Tuning a helical minibinder against GrpE

The surface this binder covers is a helical, largely hydrophobic stretch of the nucleotide exchange factor GrpE from Mycoplasmopsis. Phenylalanines, leucines and valines make up much of it, alongside a tyrosine and some polar and acidic side chains. The 64-residue minibinder lays its first and third helices against this patch.

Target sequence: MTKKAQETIDKEKELLFEKLQKEKETIKQFALQNFLEDFMTLFNNLTMAVNAGSNSTSQEVKNYNLGFNIVLQQFENVFNNHNVELIKPDLESEFNPDVQEVIDFIEDNTNNIIKKVVSYGIKLNGRLITPAKVILTKKFSN

Starting binder: SAQDEAGRLIRRVLREFRSGELTRETAREAIEEAEEISSRTDDPLVKLAALALIPFNELFLFSQ

Co-folded model of the target and the binder:
């Protein structure tokens, strides 16, 4: 029996298995990140459509607006299960470049204060996936 | 996988919406596809995708 050869084979199989498990986890995290980016784009567009429909004369649109809170609760359950954090900046707070991206400025008496939240962001396991997008105040220096 | 299918459906719907190519027919198709994909799994991310896909396309249909 080639006991040393078998021990070498067994050791290399263990190393390969560990490498494959590590690569499998990396691929899963990358796929989850891509999915969450696409999902957040859709979620933000849905949120905008629901908000635009708040003044609708259509009862069907109003009914969807009323039910949207139930959908939000289900999103929170998924967020909790996957260590996902929703980034919802507060209006009139200071810009935080760690989790926010400025897309435009509005002239005002202050600088870098959040005037409008265009879209929400998301973090996965503490890693920023999509920043929240905001419009900031700026004193235009003439 | 069901997650991959849901992700592709999200991307398709978004592309059609941004390009102005979302129609009554493609919106109905997207709802049916989302329901079918979601019915095949208990994956919470797929369930979440359907919960966004279905009302997004239904709001489009209501606006037409």

All structures and outcomes here are computational predictions, with no experimental measurements behind them. Each design is made from, and compared with, the best one so far, which I call the reference.

The first design combines Ile10Leu in helix 1 with Phe56Ala in helix 3. Binder Ile10 lies against target Phe35, Asp38, Phe39 and Leu42, while Phe56 covers target Leu42, Asn45 and Leu46. The pair is far inferior by the score, and the binder can no longer be placed reliably. Losing a large ring probably leaves a hydrophobic gap, though the altered branching at position 10 could also matter.

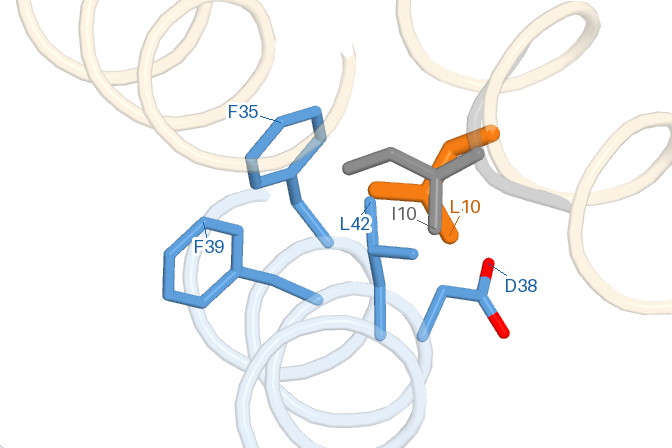
Ile10Leu, with the old side chain in gray, the new one in orange, and target Phe35, Asp38, Phe39 and Leu42 in blue. Throughout, dashed lines are the polar contacts of just the one model drawn; the text counts only contacts that most of the models share.

Again from the starting binder come Arg11Trp and Leu59Phe. Arg11 forms a salt bridge with target Asp38, and Leu59 touches target Val61 and Tyr64. Together the swaps are expected to hurt badly, and no dependable complex emerges. The lost charge pair and crowding by a new ring are both candidates, which this design cannot separate.

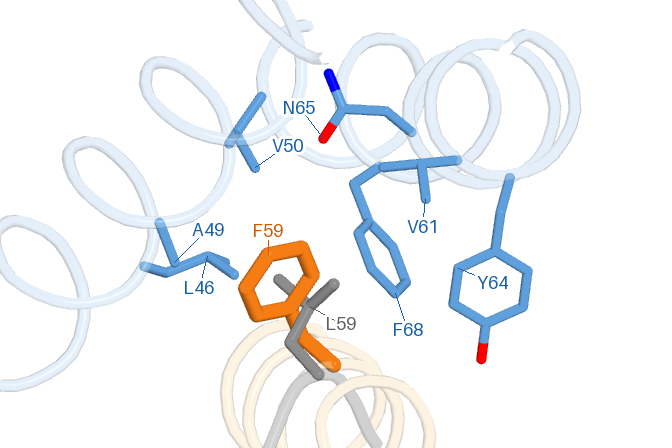
Leu59Phe among target residues including Val61, Tyr64 and Phe68.

Leu14Met changes a helix 1 residue that rests on target Thr41 and Leu42. This design is superior by the score and becomes the reference. Methionine keeps both neighbors and also reaches target Asn45, so its longer, unbranched chain probably follows the surface more closely.

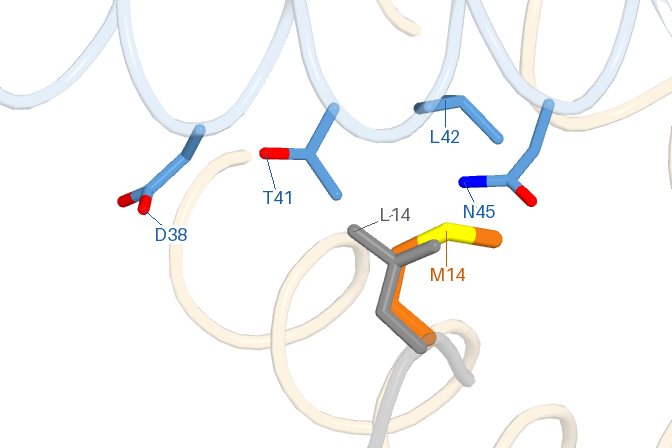
Leu14Met beside target Asp38, Thr41, Leu42 and Asn45.

In helix 3, Leu48Ala shortens a side chain nestled among target Phe39, Phe75, Val78 and Phe79. The result is about level, and leucine stays. Alanine retains only Phe39 and Phe75, but other contacts shift, with binder Leu45 now meeting target His82. Such adjustments may offset the missing bulk.

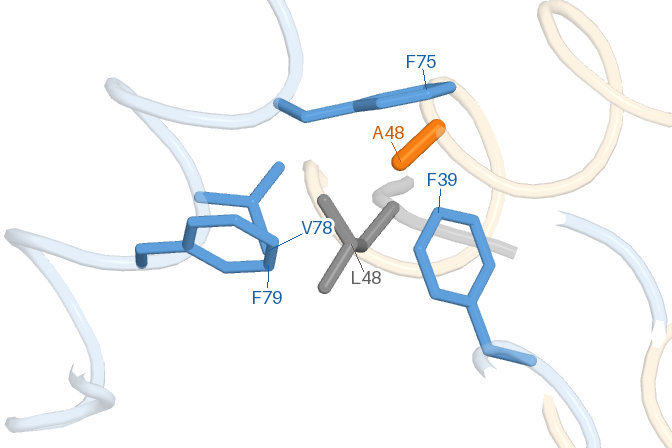
Leu48Ala with target Phe39, Phe75, Val78 and Phe79.

Binder Phe17 only grazes target Asn45, and the next swap is Phe17Leu. It is expected to hurt and is dropped. Leucine actually sits more firmly against Asn45, while binder Glu58 loses a backbone hydrogen bond with target Tyr64. The local contacts do not explain the decline.

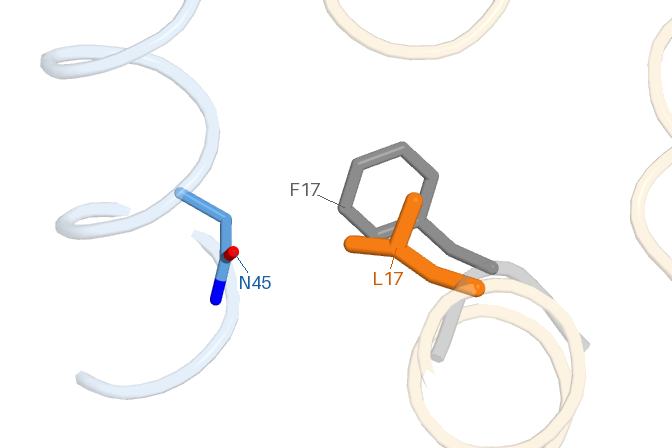
Phe17Leu next to target Asn45.

Near the end of helix 3, Phe62Met replaces a ring lying on target Glu60, Val61 and Tyr64. By the score little changes, so the reference stands. Methionine meets the same residues, suggesting that a flexible hydrophobic chain can stand in for the aromatic one.

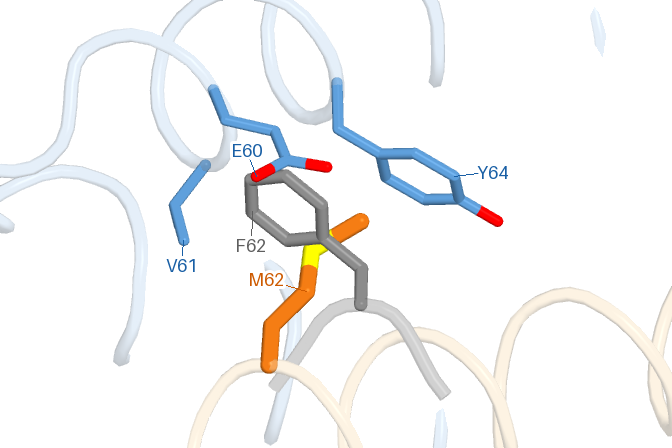
Phe62Met against target Glu60, Val61 and Tyr64.

Leu53Gln puts an amide where the binder's leucine meets target Leu42. The design is far inferior by the score, with no trustworthy bound arrangement. A polar group is probably costly in this greasy spot, and it might also disturb packing between the binder's own helices.

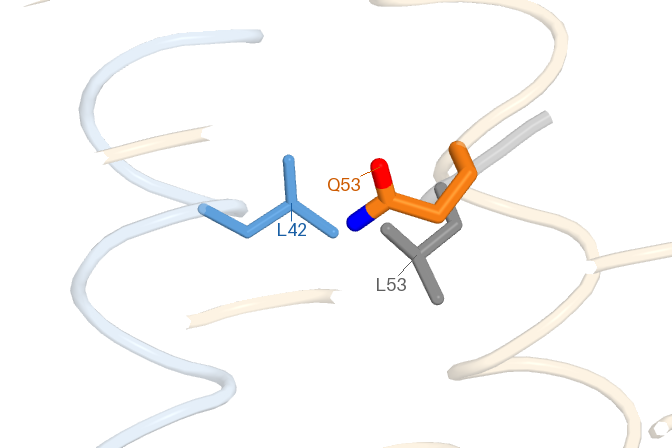
Leu53Gln beside target Leu42.

Ala52Gln and Glu58Leu come together. Ala52 faces target Phe39, Leu42 and Phe75, while Glu58 touches target Phe68 and has the backbone hydrogen bond with Tyr64. The combination is expected to hurt severely, and it leaves the binder's position uncertain. Glutamine may be too large and polar for alanine's space, but neither swap can be blamed alone.

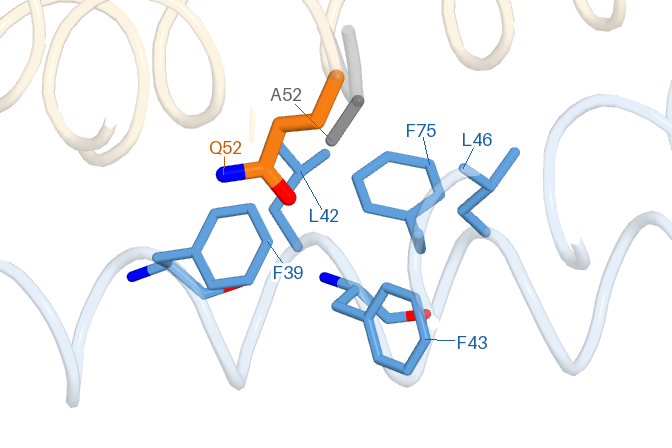
Ala52Gln, overlaid on the earlier design's pose, with target residues including Phe39, Leu42 and Phe75.

Met14Gly removes the binder side chain spanning target Thr41, Leu42 and Asn45. By the score this is far inferior, and the prediction settles on no clear complex. Glycine offers almost nothing to pack with and tends to destabilize helices, and both effects probably contribute.

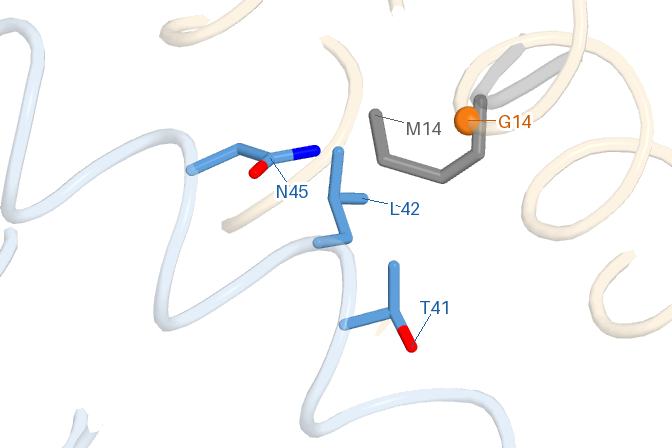
Met14Gly with target Thr41, Leu42 and Asn45.

Ala52Trp changes only the alanine facing target Phe39, Leu42 and Phe75. It is expected to hurt greatly, and no convincing placement remains. Since tryptophan is largely hydrophobic, size is the likely problem: the ring may hold apart helices that a methyl group lets approach closely.

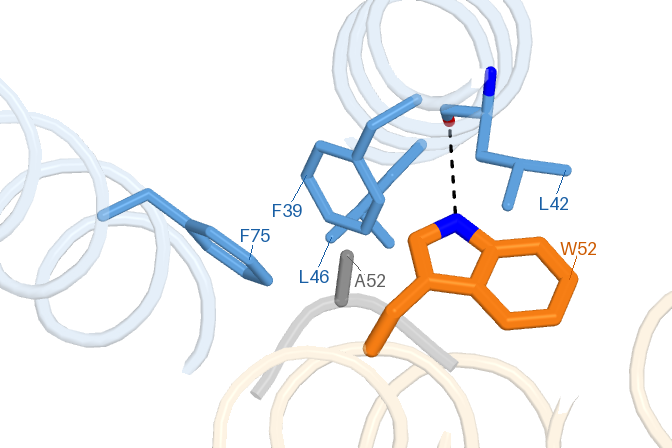
Ala52Trp among target Phe39, Leu42, Leu46 and Phe75.

The next design pairs Glu16Gln with Pro44Glu. Glu16 in helix 1 has no consistent target partner, and Pro44, early in helix 3, touches target His82. The pair is superior by the score, so both join Met14 in the reference. Gln16 still makes no lasting contact, whereas Glu44 leans on target Val78 and hydrogen bonds to Asn81 and His82. Those polar contacts are a plausible explanation, although neither swap is tested alone.

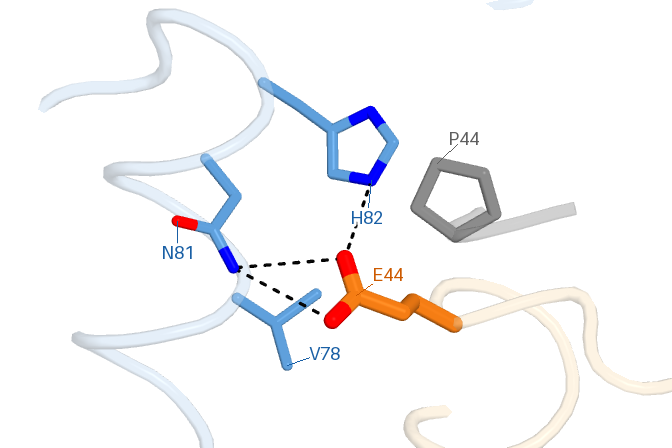
Pro44Glu near target Val78, Asn81 and His82.

Ile10Tyr and Ala52Tyr alter residues that approach target Phe39 and Leu42 from different binder helices, with Ile10 also touching target Asp38. The outcome is far inferior by the score, without a reliable model of the complex. Two phenol rings probably overfill this shared region, though their separate effects are unknown.

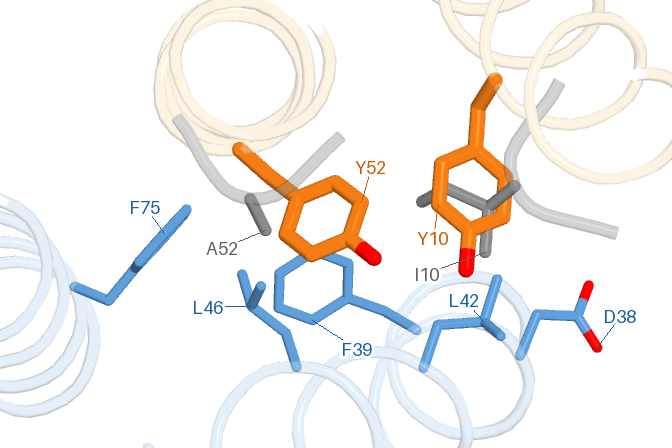
Ile10Tyr and Ala52Tyr with target Asp38, Phe39, Leu42, Leu46 and Phe75.

Leu48Phe revisits the binder leucine surrounded by target Phe39, Phe75, Val78 and Phe79. This swap is expected to hurt and is not kept. The ring contacts only Phe75 and Val78, and binder Glu44 loses its hydrogen bond to target Asn81. Given the earlier tie with alanine, the site seems to accept a smaller side chain more readily than a bulkier, rigid one.

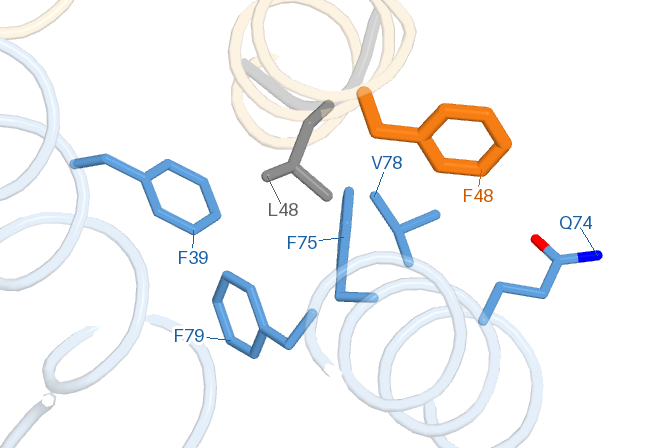
Leu48Phe beside target Phe39, Gln74, Phe75, Val78 and Phe79.

With Ala52Lys, a long, charged chain replaces the methyl group touching target Phe39 and Leu42. By the score the design is far inferior, and its placement is unresolved. Crowding would fit the other replacements at this position, and burying a charge probably adds to the cost.

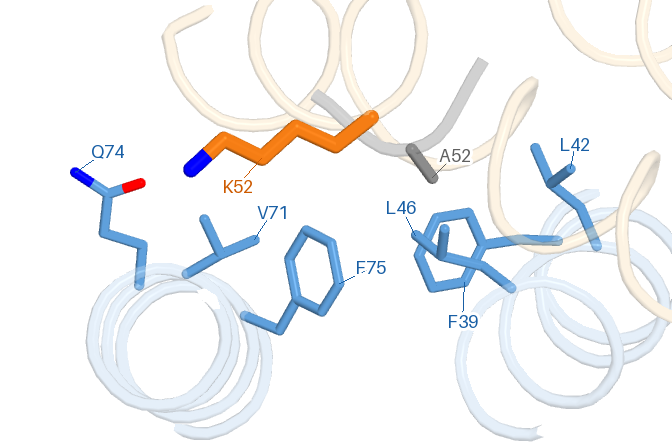
Ala52Lys, overlaid on the earlier design's pose, with target residues including Phe39, Leu42 and Phe75.

Next door, Leu53Lys replaces the binder leucine that contacts target Leu42. It is expected to hurt substantially, leaving no interface certain enough to interpret. Glutamine and lysine now agree, which suggests that this position needs a nonpolar side chain.

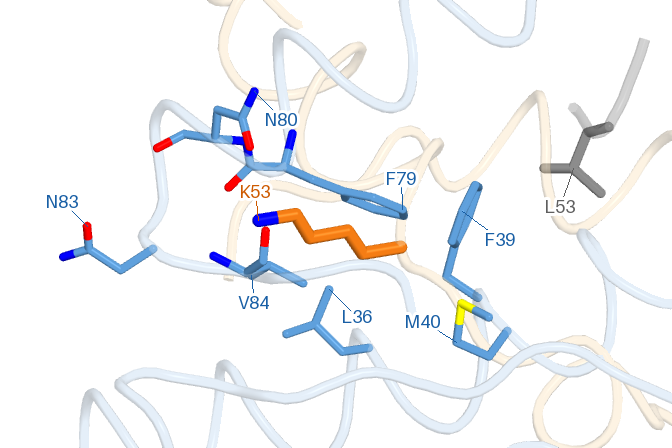
Leu53Lys, overlaid on the earlier design's pose, with target residues including Leu36, Phe39, Met40 and Phe79.

Ala52Val is then combined with Glu58Met. Ala52 sits against target Phe39 and Leu42, and Glu58 both touches and hydrogen bonds to target Tyr64. The design is far inferior by the score. Valine adds contacts with target Phe43, Leu46 and Phe75, but Met58 only brushes Tyr64, and binder Leu51 and Pro55 lose target Phe75 and Leu46, respectively. Valine may wedge its neighbors away, or the lost hydrogen bond may be responsible. Either way, extra contacts at one residue need not improve the whole interface.

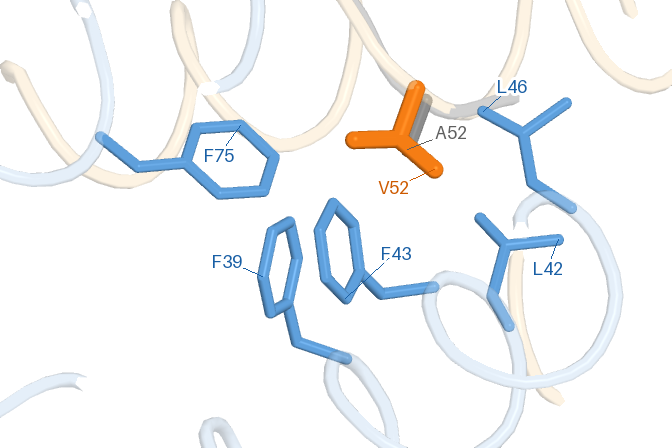
Ala52Val among target Phe39, Leu42, Phe43, Leu46 and Phe75.

Pro55Ile exchanges a proline within helix 3 that touches target Leu46 and Tyr64. The swap is expected to help, and it enters the reference. Isoleucine keeps Leu46 and trades Tyr64 for target Phe68 and Val71. It probably fills this hydrophobic patch better, and restoring a backbone amide hydrogen may also make the helix more regular.

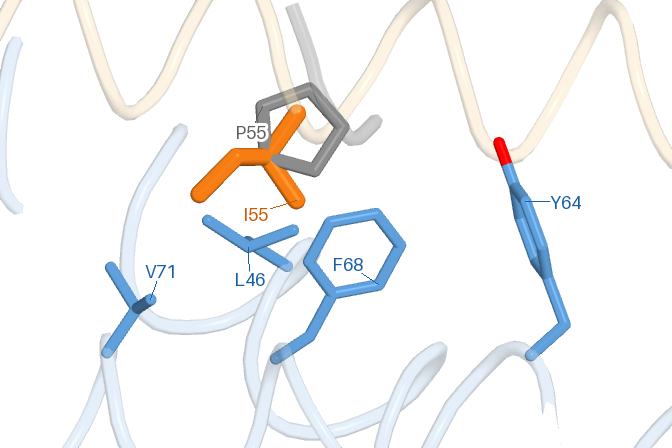
Pro55Ile with target Leu46, Tyr64, Phe68 and Val71.

Arg11Trp now appears alone, replacing the salt bridge partner of target Asp38. The design roughly ties with the reference, so arginine stays. Tryptophan finds no persistent target contact, implying that the salt bridge contributes little. This casts suspicion on Leu59Phe in the earlier pair, though the reference has changed since then.

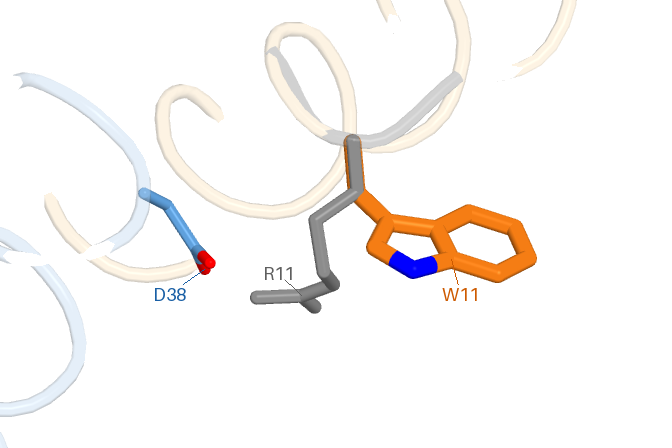
Arg11Trp near target Asp38.

Arg11Tyr puts a different ring in place of the same arginine paired with target Asp38. It is expected to make no real difference and is not adopted. Tyrosine also fails to engage the target consistently, supporting the idea that this position is tolerant.

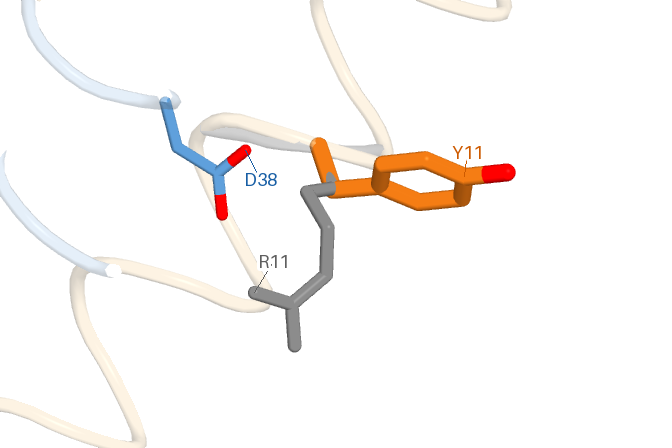
Arg11Tyr near target Asp38.

The best design overall carries Leu14Met, Glu16Gln, Pro44Glu and Pro55Ile. It is far superior to the starting binder by the score, and its interface is predicted with confidence.

Final binder: SAQDEAGRLIRRVMRQFRSGELTRETAREAIEEAEEISSRTDDELVKLAALALIIFNELFLFSQ

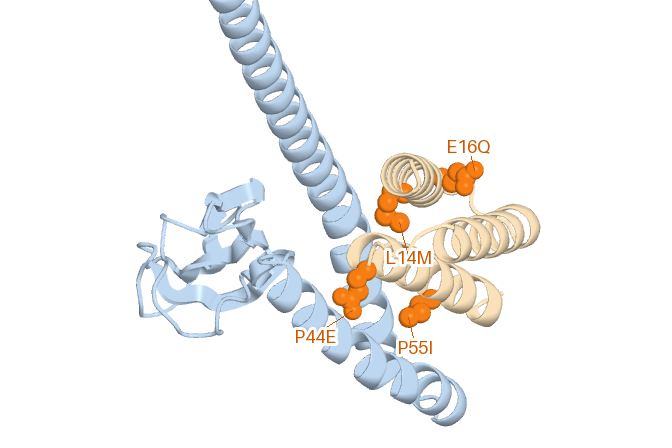
The final complex, with the target in pale blue, the binder in pale orange, and side chains that differ from the start as orange spheres.

For this target, the predictions favor a closely fitted hydrophobic face, centered on binder Ile10, Ala52, Leu53 and Phe56 around target Leu42. Position 52 appears to need a very small side chain and position 53 a nonpolar one. The case for keeping Ile10 and Phe56 is less direct, since they change only in paired swaps. Around that center, the favored choices are methionine at 14, reaching target Asn45, phenylalanine over leucine at 17, and isoleucine at 55 against target Leu46, Phe68 and Val71.

Toward the ends of the patch, the favored design has polar contacts, with binder Glu44 hydrogen bonding to target His82 and binder Glu58 making a backbone hydrogen bond with target Tyr64, though neither position is tested alone. There is latitude for aromatics at 11, alanine at 48 and methionine at 62. The predictions argue against added bulk at 52, phenylalanine at 48, polar or charged side chains at 53, and glycine at 14.